Q: A glycine at the very end of the target chain sits in the binding site. The target is UPF0235 protein DCP37_16315 from Chloroflexota, and the binder is a nanobody.

Target sequence: MAELQVRVTPRAKRNAIELDDDGRIRVRVTAVPERGKANAAVVALIAKTLGLSKRSIAVVRGHTSRDKLIAVDGMDRDEVLERLIG

Starting nanobody: QVQLQESGGGLVQAGGSLRLSCTTSGRTSNILKKSWFRQAPGEEREFVGAITGFGGDTYYADSVKGRFTISRDNAKNTFYLQMNSLKTEDTAVYYCAASSILDDDPSSTEGAYWGQGTQVTVSS

Folding the sequences together gives this model.
């Protein structure tokens, strides 16, 4: 299981993932920030990008913050980063 | 910051083949998408193809699909464009690009770093 620090921008023009210079993951979602909609969109985008089911991905900290801790079941941090890198 | 350098351009007869290389240096561990674009004189730069992180998925413009192949060798910080069955319409300056941003549009140029370009000329 990996834990990822993620910075989230809701109400974005399109869904996107960015890996910054410090290895921090930035996620943009078109969803609004209200009522867990942005959290659901972040989980869906990460799951799609990693080729995993949504049930393997959970927000474990920062449910109401743009800075979130995301758990990924079924792989470690190095495996997640390897899958993101082209 | 990432630096990119293309090589392998040149003059080739229609029906021939060329392989372009793009060597990346600098902060390459953050690259999520690697792509090729081309620009003919007086035209806008157009998308040729891209290779992305998970599984090395590839995407191609319709005009090159089936003729061009993108591949990578991450150990050498290099990715390639194999161009087969070249046509005079393929004549252009070819640019490689790398981005730390991956979205649902493979042709997006957001956050891209660019090479200097290499000329490909296809003669009849």
């Amino acid at each position: 299981m990996a834990e990822l620090q993620v910075r989230v921008t809701p109400r974005a023009k399109r869904n996107a993932i960015e890996l910054d210079d410090d290895g921090r993951i930035r996620v943009r979602v078109t969803a609004v920030p209200e009522r867990g909609k942005a959290n659901a969109a972040v989980v869906a985008l990460i799951a799609k990008t990693l080729g995993l089911s949504k049930r393997s991905i959970a927000v474990v900290r920062g449910h109401t913050s743009r800075d979130k801790l995301i758990a990924v079941d079924g792989m470690d941090r190095d495996e997640v980063l390897e899958r993101l890198i082209g | 910051q990432v630096q990119l350098q293309e090589s392998g351009g040149g003059l080739v007869q229609a029906g021939g083949s060329l392989r372009l290389s793009c060597t990346t240096s600098g902060r390459t561990s953050n690259i999520l998408k690697k792509s090729w674009f081309r620009q003919a004189p007086g035209e806008e730069r157009e998308f040729v193809g891209a290779i992305t992180g998970f599984g090395g998925d590839t995407y191609y413009a319709d005009s090159v699909k089936g003729r061009f192949t993108i591949s990578r060798d991450n150990a050498k910080n290099t990715f390639y464009l194999q161009m087969n069955s070249l046509k005079t319409e393929d004549t252009a300056v070819y640019y490689c690009a790398a981005s730390s941003i991956l979205d649902d549009d493979p042709s997006s140029t957001e956050g891209a770093y660019w090479g200097q370009g290499t000329q490909v000329t296809v003669s009849s």

How do they meet?

A: All structures and binding effects here are predicted by computation, not measured in a laboratory. Numbering is sequential along each chain, with no antibody scheme. That glycine, Gly86, hydrogen-bonds through its backbone to the binder's Ile31, Lys34, Arg72 and Asn74. The binder's CDR3 loop runs along the target strand from Ala16 to Asp20.

Q: What does the edit N30G do?

A: Asn30, in CDR1, rests against the target's Leu19 and hydrogen-bonds to its Asp21. Glycine is predicted to be strongly deleterious. No reliable binding pose emerges, perhaps because those contacts vanish and the loop loosens.

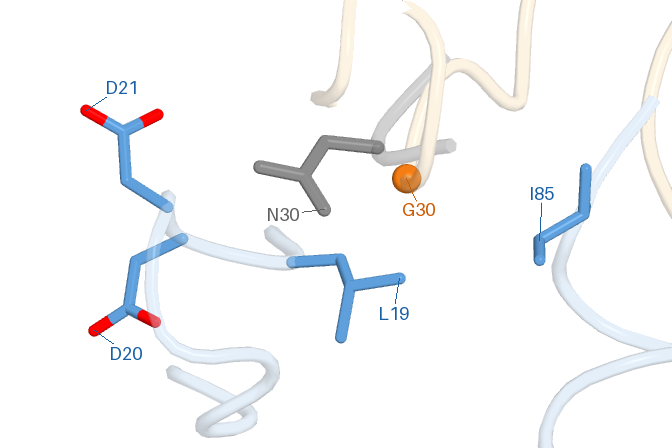
N30G overlaid on the earlier pose, with the old residue gray, the new one orange, and target residues Leu19, Asp20, Asp21 and Ile85 blue. Throughout, dashed lines are the polar contacts of just the one model drawn; the text follows the consensus of the predictions, so the two can differ.

Q: And L102G, in CDR3?

A: Leu102 shares a backbone hydrogen bond with the target's Ile17. The edit is expected to hurt badly, and the pose becomes uncertain. Glycine could make the same bond, but may be too flexible to hold the backbone in place.

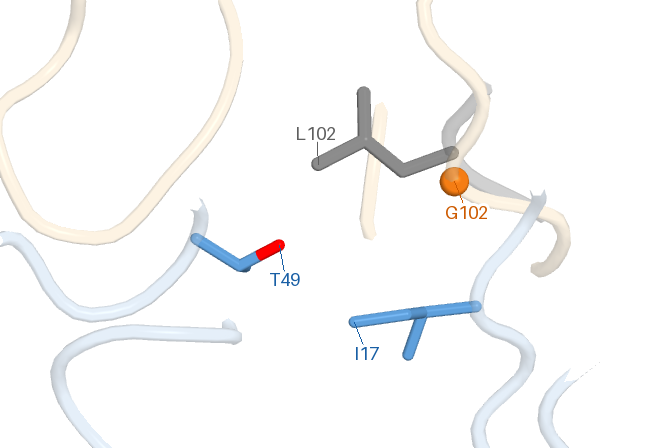
L102G overlaid on the earlier pose, beside target Ile17 and Thr49.

Q: What about L102Y together with D105E?

A: Leu102 has that bond to Ile17, while Asp105 forms a salt bridge with the target's Arg14. The pair underperforms by a wide margin in silico, so the starting nanobody stays. With no dependable pose, contacts cannot say which edit is responsible.

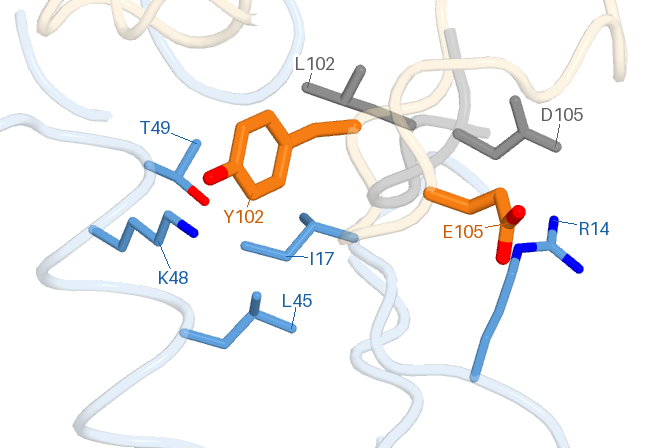
L102Y and D105E with target Arg14, Ile17, Leu45, Lys48 and Thr49.

Q: How does D103S fare?

A: Asp103, in CDR3, lies against the target's Arg14 and Ala16 and forms a salt bridge with the arginine. Serine is predicted to be highly beneficial, giving the best design so far. It keeps the packing without the bridge, and the binder's Asp104 gains hydrogen bonds to the target's Asn15, including one between backbones. A smaller, uncharged residue may let this acidic loop settle better.

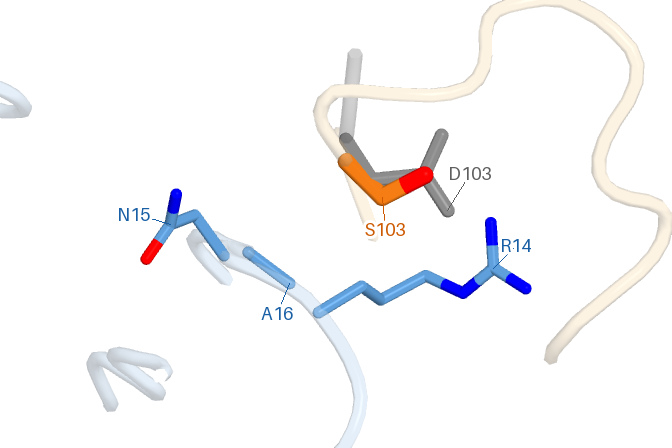
D103S beside target Arg14, Asn15 and Ala16.

Q: With Ser103 in place, what does S100D do?

A: Ser100, in CDR3, pairs its backbone with that of the target's Leu19. The predicted effect is strongly negative. The pose is unreliable, though repulsion from the target's Glu18 and Asp20 is a plausible cause.

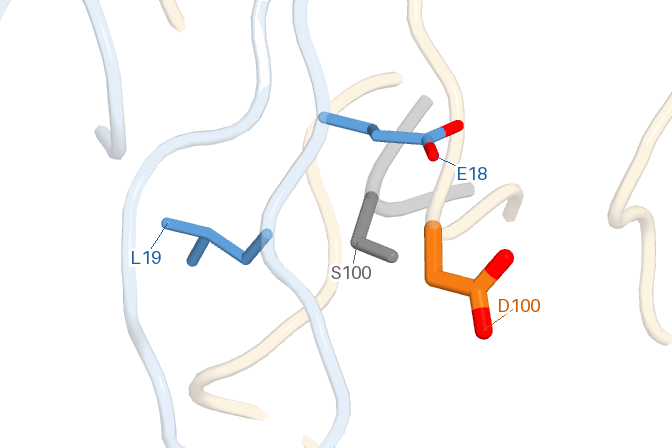
S100D beside target Glu18 and Leu19.

Q: Suppose a step combines N30L and F54Q?

A: Asn30 hydrogen-bonds to the target's Asp21 and Leu19 backbone. Phe54, in CDR2, leans on the target's helical Leu50 and Arg83, with a backbone bond to the latter. The combination is expected to hurt. Leu30 only grazes Leu19 through Asp21, while Gln54 keeps Arg83 but loses Leu50. Either loss could matter.

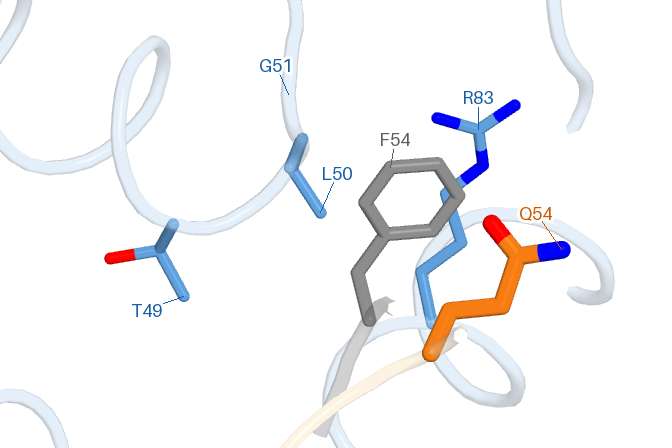
F54Q with target Thr49, Leu50, Gly51 and Arg83.

Q: What happens with D104E?

A: Asp104, in CDR3, sits against the target's Asn15 and hydrogen-bonds to it. Glutamate underperforms in silico. Those contacts survive, but the binder's Ser103 loses its packing against the target's Ala16, suggesting that the extra length displaces the loop.

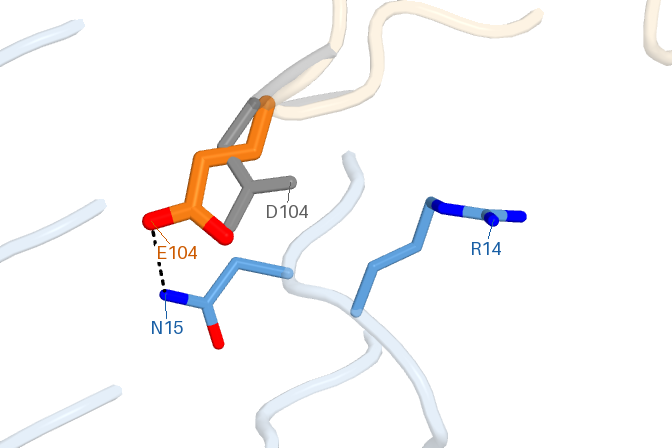
D104E near target Arg14 and Asn15.

Q: And E110D?

A: Glu110, in CDR3, forms a salt bridge with the target's Arg28. The edit is predicted to be deleterious. Asp110 pairs with the target's Arg14 instead, and the binder's Lys34 loses packing against Gly86. The shorter acid probably cannot reach Arg28 comfortably.

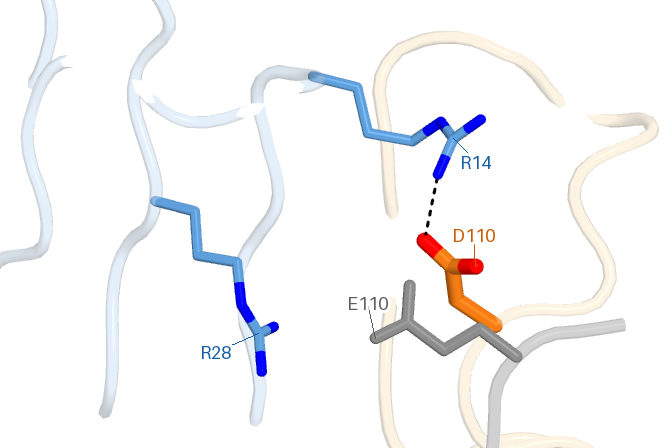
E110D with target Arg14 and Arg28.

Q: What does S100N bring?

A: Ser100 holds the target's Leu19 through a backbone hydrogen bond. Asparagine is expected to help, and joins Ser103 in the best design so far. It keeps that bond and adds one from its side chain to the Leu19 backbone. A neutral amide seems to suit this acidic strand where the similarly sized aspartate does not.

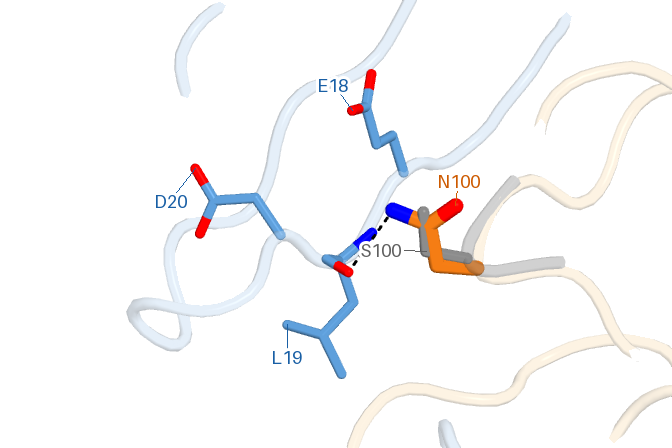
S100N alongside target Glu18, Leu19 and Asp20.

Q: How about S103L on that design?

A: Ser103 nestles against the target's Arg14 and Ala16. The predicted effect is negative, so serine stays. Leucine touches the same residues, leaving no clear explanation in the contacts, though a preference for small size would fit both this result and the one for aspartate.

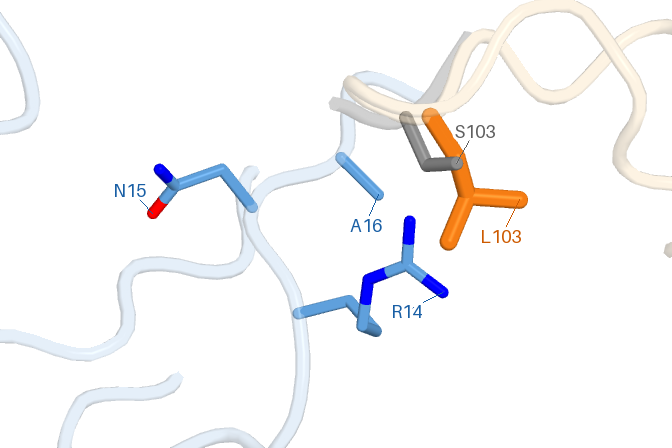
S103L beside target Arg14, Asn15 and Ala16.

Q: What if N30W is paired with L102Y?

A: Asn30 hydrogen-bonds to the target's Leu19 and Asp21, and Leu102 to its Ile17. This step underperforms severely in silico. Trp30 still touches Leu19 but makes neither hydrogen bond, Tyr102 keeps the backbone bond, and the binder's Leu32 loses the target's Glu18. Lost polar contacts or added bulk could be responsible, and neither edit is isolated.

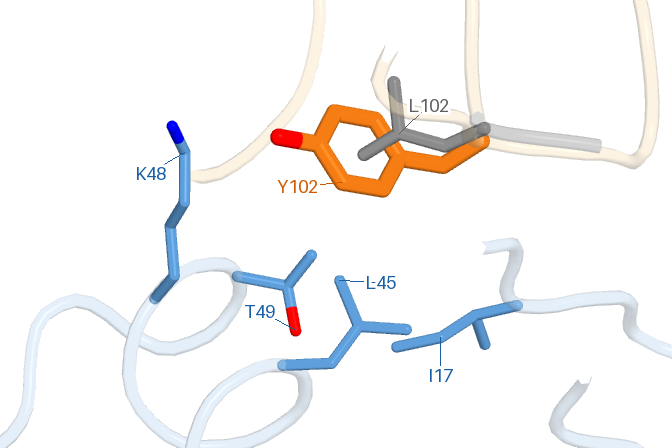
L102Y with target Ile17, Leu45, Lys48 and Thr49.

Q: What is the prediction for S29Y?

A: Ser29, in CDR1, only brushes the target's Leu19 and Ile85. Tyrosine is expected to hurt greatly. It gains a hydrogen bond to the target's Asp21 backbone, and the binder's Phe54 picks up the target's Thr49. These gains do not explain the result, and show that added contacts need not improve a design.

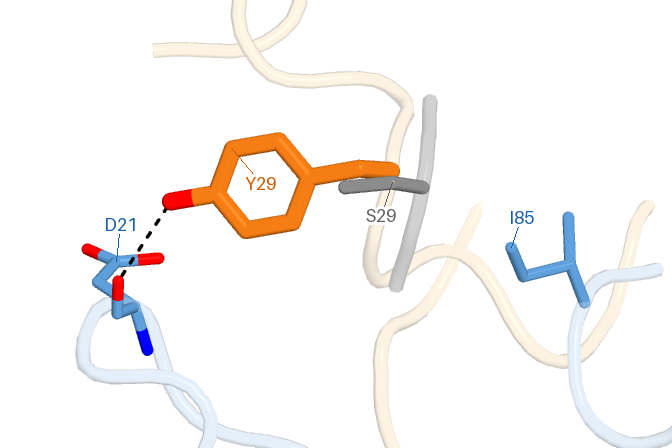
S29Y near target Asp21 and Ile85.

Q: And G53A, in CDR2?

A: Gly53 makes glancing contact with the target's Thr49, Arg83 and Gly86. Alanine is predicted to be highly deleterious. It presses against the target's Leu84 and Ile85, while the binder's Asp104 loses packing against Asn15. Even a methyl group here may shift how the nanobody sits.

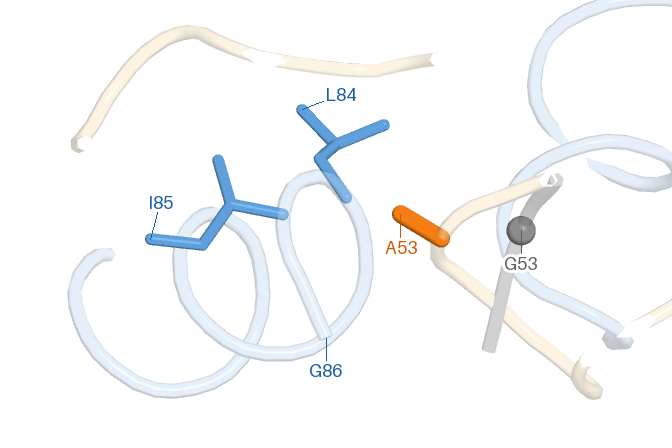
G53A with target Leu84, Ile85 and Gly86, the old binder overlaid on the new pose.

Q: What comes of T52Y with P106I?

A: Neither Thr52 in CDR2 nor Pro106 in CDR3 touches the target consistently. The pair outperforms the best design so far in silico, and both edits are carried forward. The new residues make no lasting target contact either. An effect on loop shape is possible, but neither edit can be credited alone.

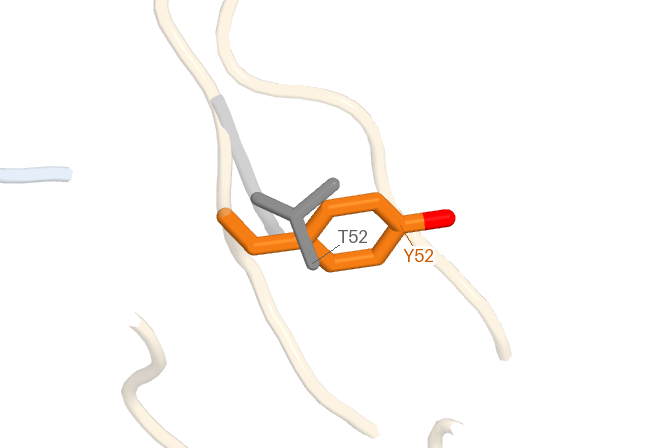
T52Y, with no target residue near enough to draw.

Q: From there, what does I101A do?

A: Ile101, in CDR3, lies against the target's Glu18. The predicted effect is strongly negative. Alanine still touches Glu18, but the binder's Glu110 now sits close to that like charge. Isoleucine's bulk may both pack better and keep the acids apart.

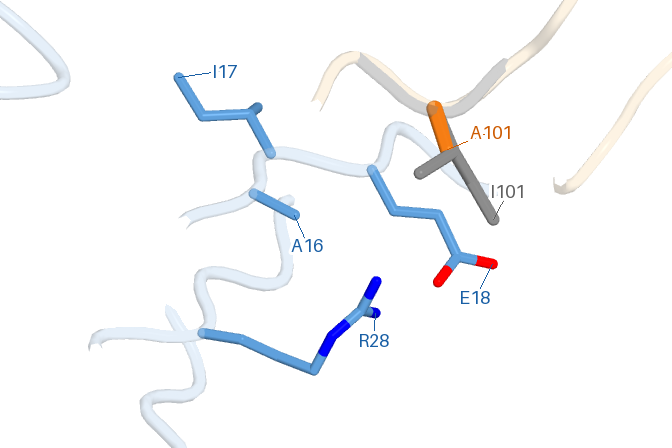
I101A with target Ala16, Ile17, Glu18 and Arg28.

Q: How does T28A fare?

A: Thr28, in CDR1, just grazes the target's Ile85. Alanine is expected to hurt badly, and yields no trustworthy pose. So faint a contact hardly explains this, and threonine may instead support the loop's shape.

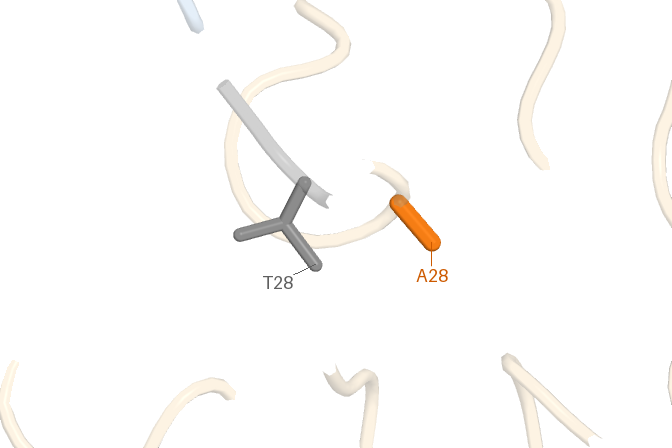
T28A overlaid on the earlier pose, with no target residue near enough to draw.

Q: And T28I?

A: This again replaces Thr28, with its light touch on Ile85. The edit is predicted to be neutral and is not kept. Isoleucine grazes the same residue, and the binder's Arg27 gains a salt bridge with the target's Asp21. Threonine and isoleucine both branch at the beta carbon, which may give support that alanine cannot.

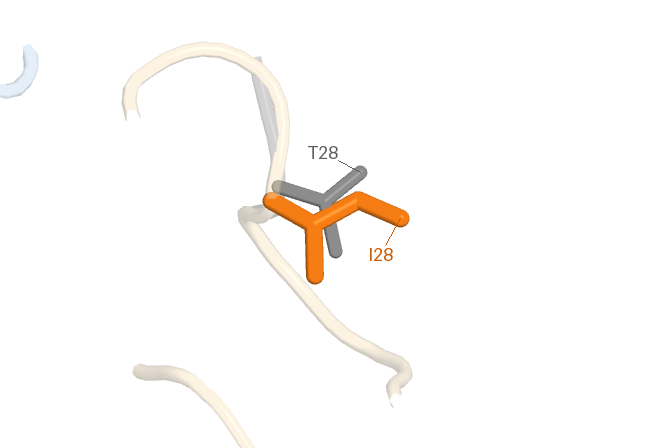
T28I, with no target residue within drawing distance.

Q: Which design is best overall?

A: The one carrying T52Y, S100N, D103S and P106I. It far outperforms the start in silico, with a confidently predicted interface.

Final sequence: QVQLQESGGGLVQAGGSLRLSCTTSGRTSNILKKSWFRQAPGEEREFVGAIYGFGGDTYYADSVKGRFTISRDNAKNTFYLQMNSLKTEDTAVYYCAASNILSDDISSTEGAYWGQGTQVTVSS

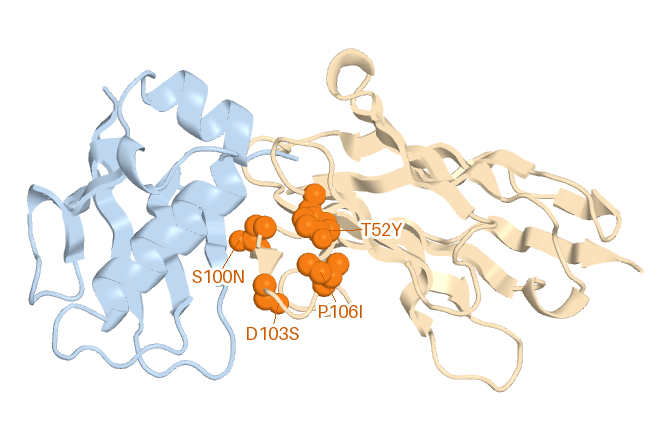
The final complex, with the target pale blue, the binder pale orange and the side chains changed from the start as orange spheres.

Q: So what does this target want from a binder?

A: The predictions favor a CDR3 whose backbone pairs with the target: Asn100 with Leu19, Leu102 with Ile17, and Asp104 with Asn15. In that loop they prefer a neutral amide at 100, hydrophobic bulk at 101, leucine at 102, a small serine at 103, the shorter acid at 104, and the longer acid at 110 to reach the target's Arg28.

Elsewhere they favor Asn30 hydrogen-bonding to the target's Leu19 and Asp21, Leu32 packed between the strand and the target's Leu84, and Phe54 against its Arg83, while the binder's Ile31, Lys34, Arg72 and Asn74 hold the terminal Gly86. Tyr52 and Ile106 are favored as a pair, as is a beta-branched residue at binder position 28. They disfavor glycine at binder positions 30 and 102, negative charge at 100, tyrosine at 29, and even a methyl group added to Gly53.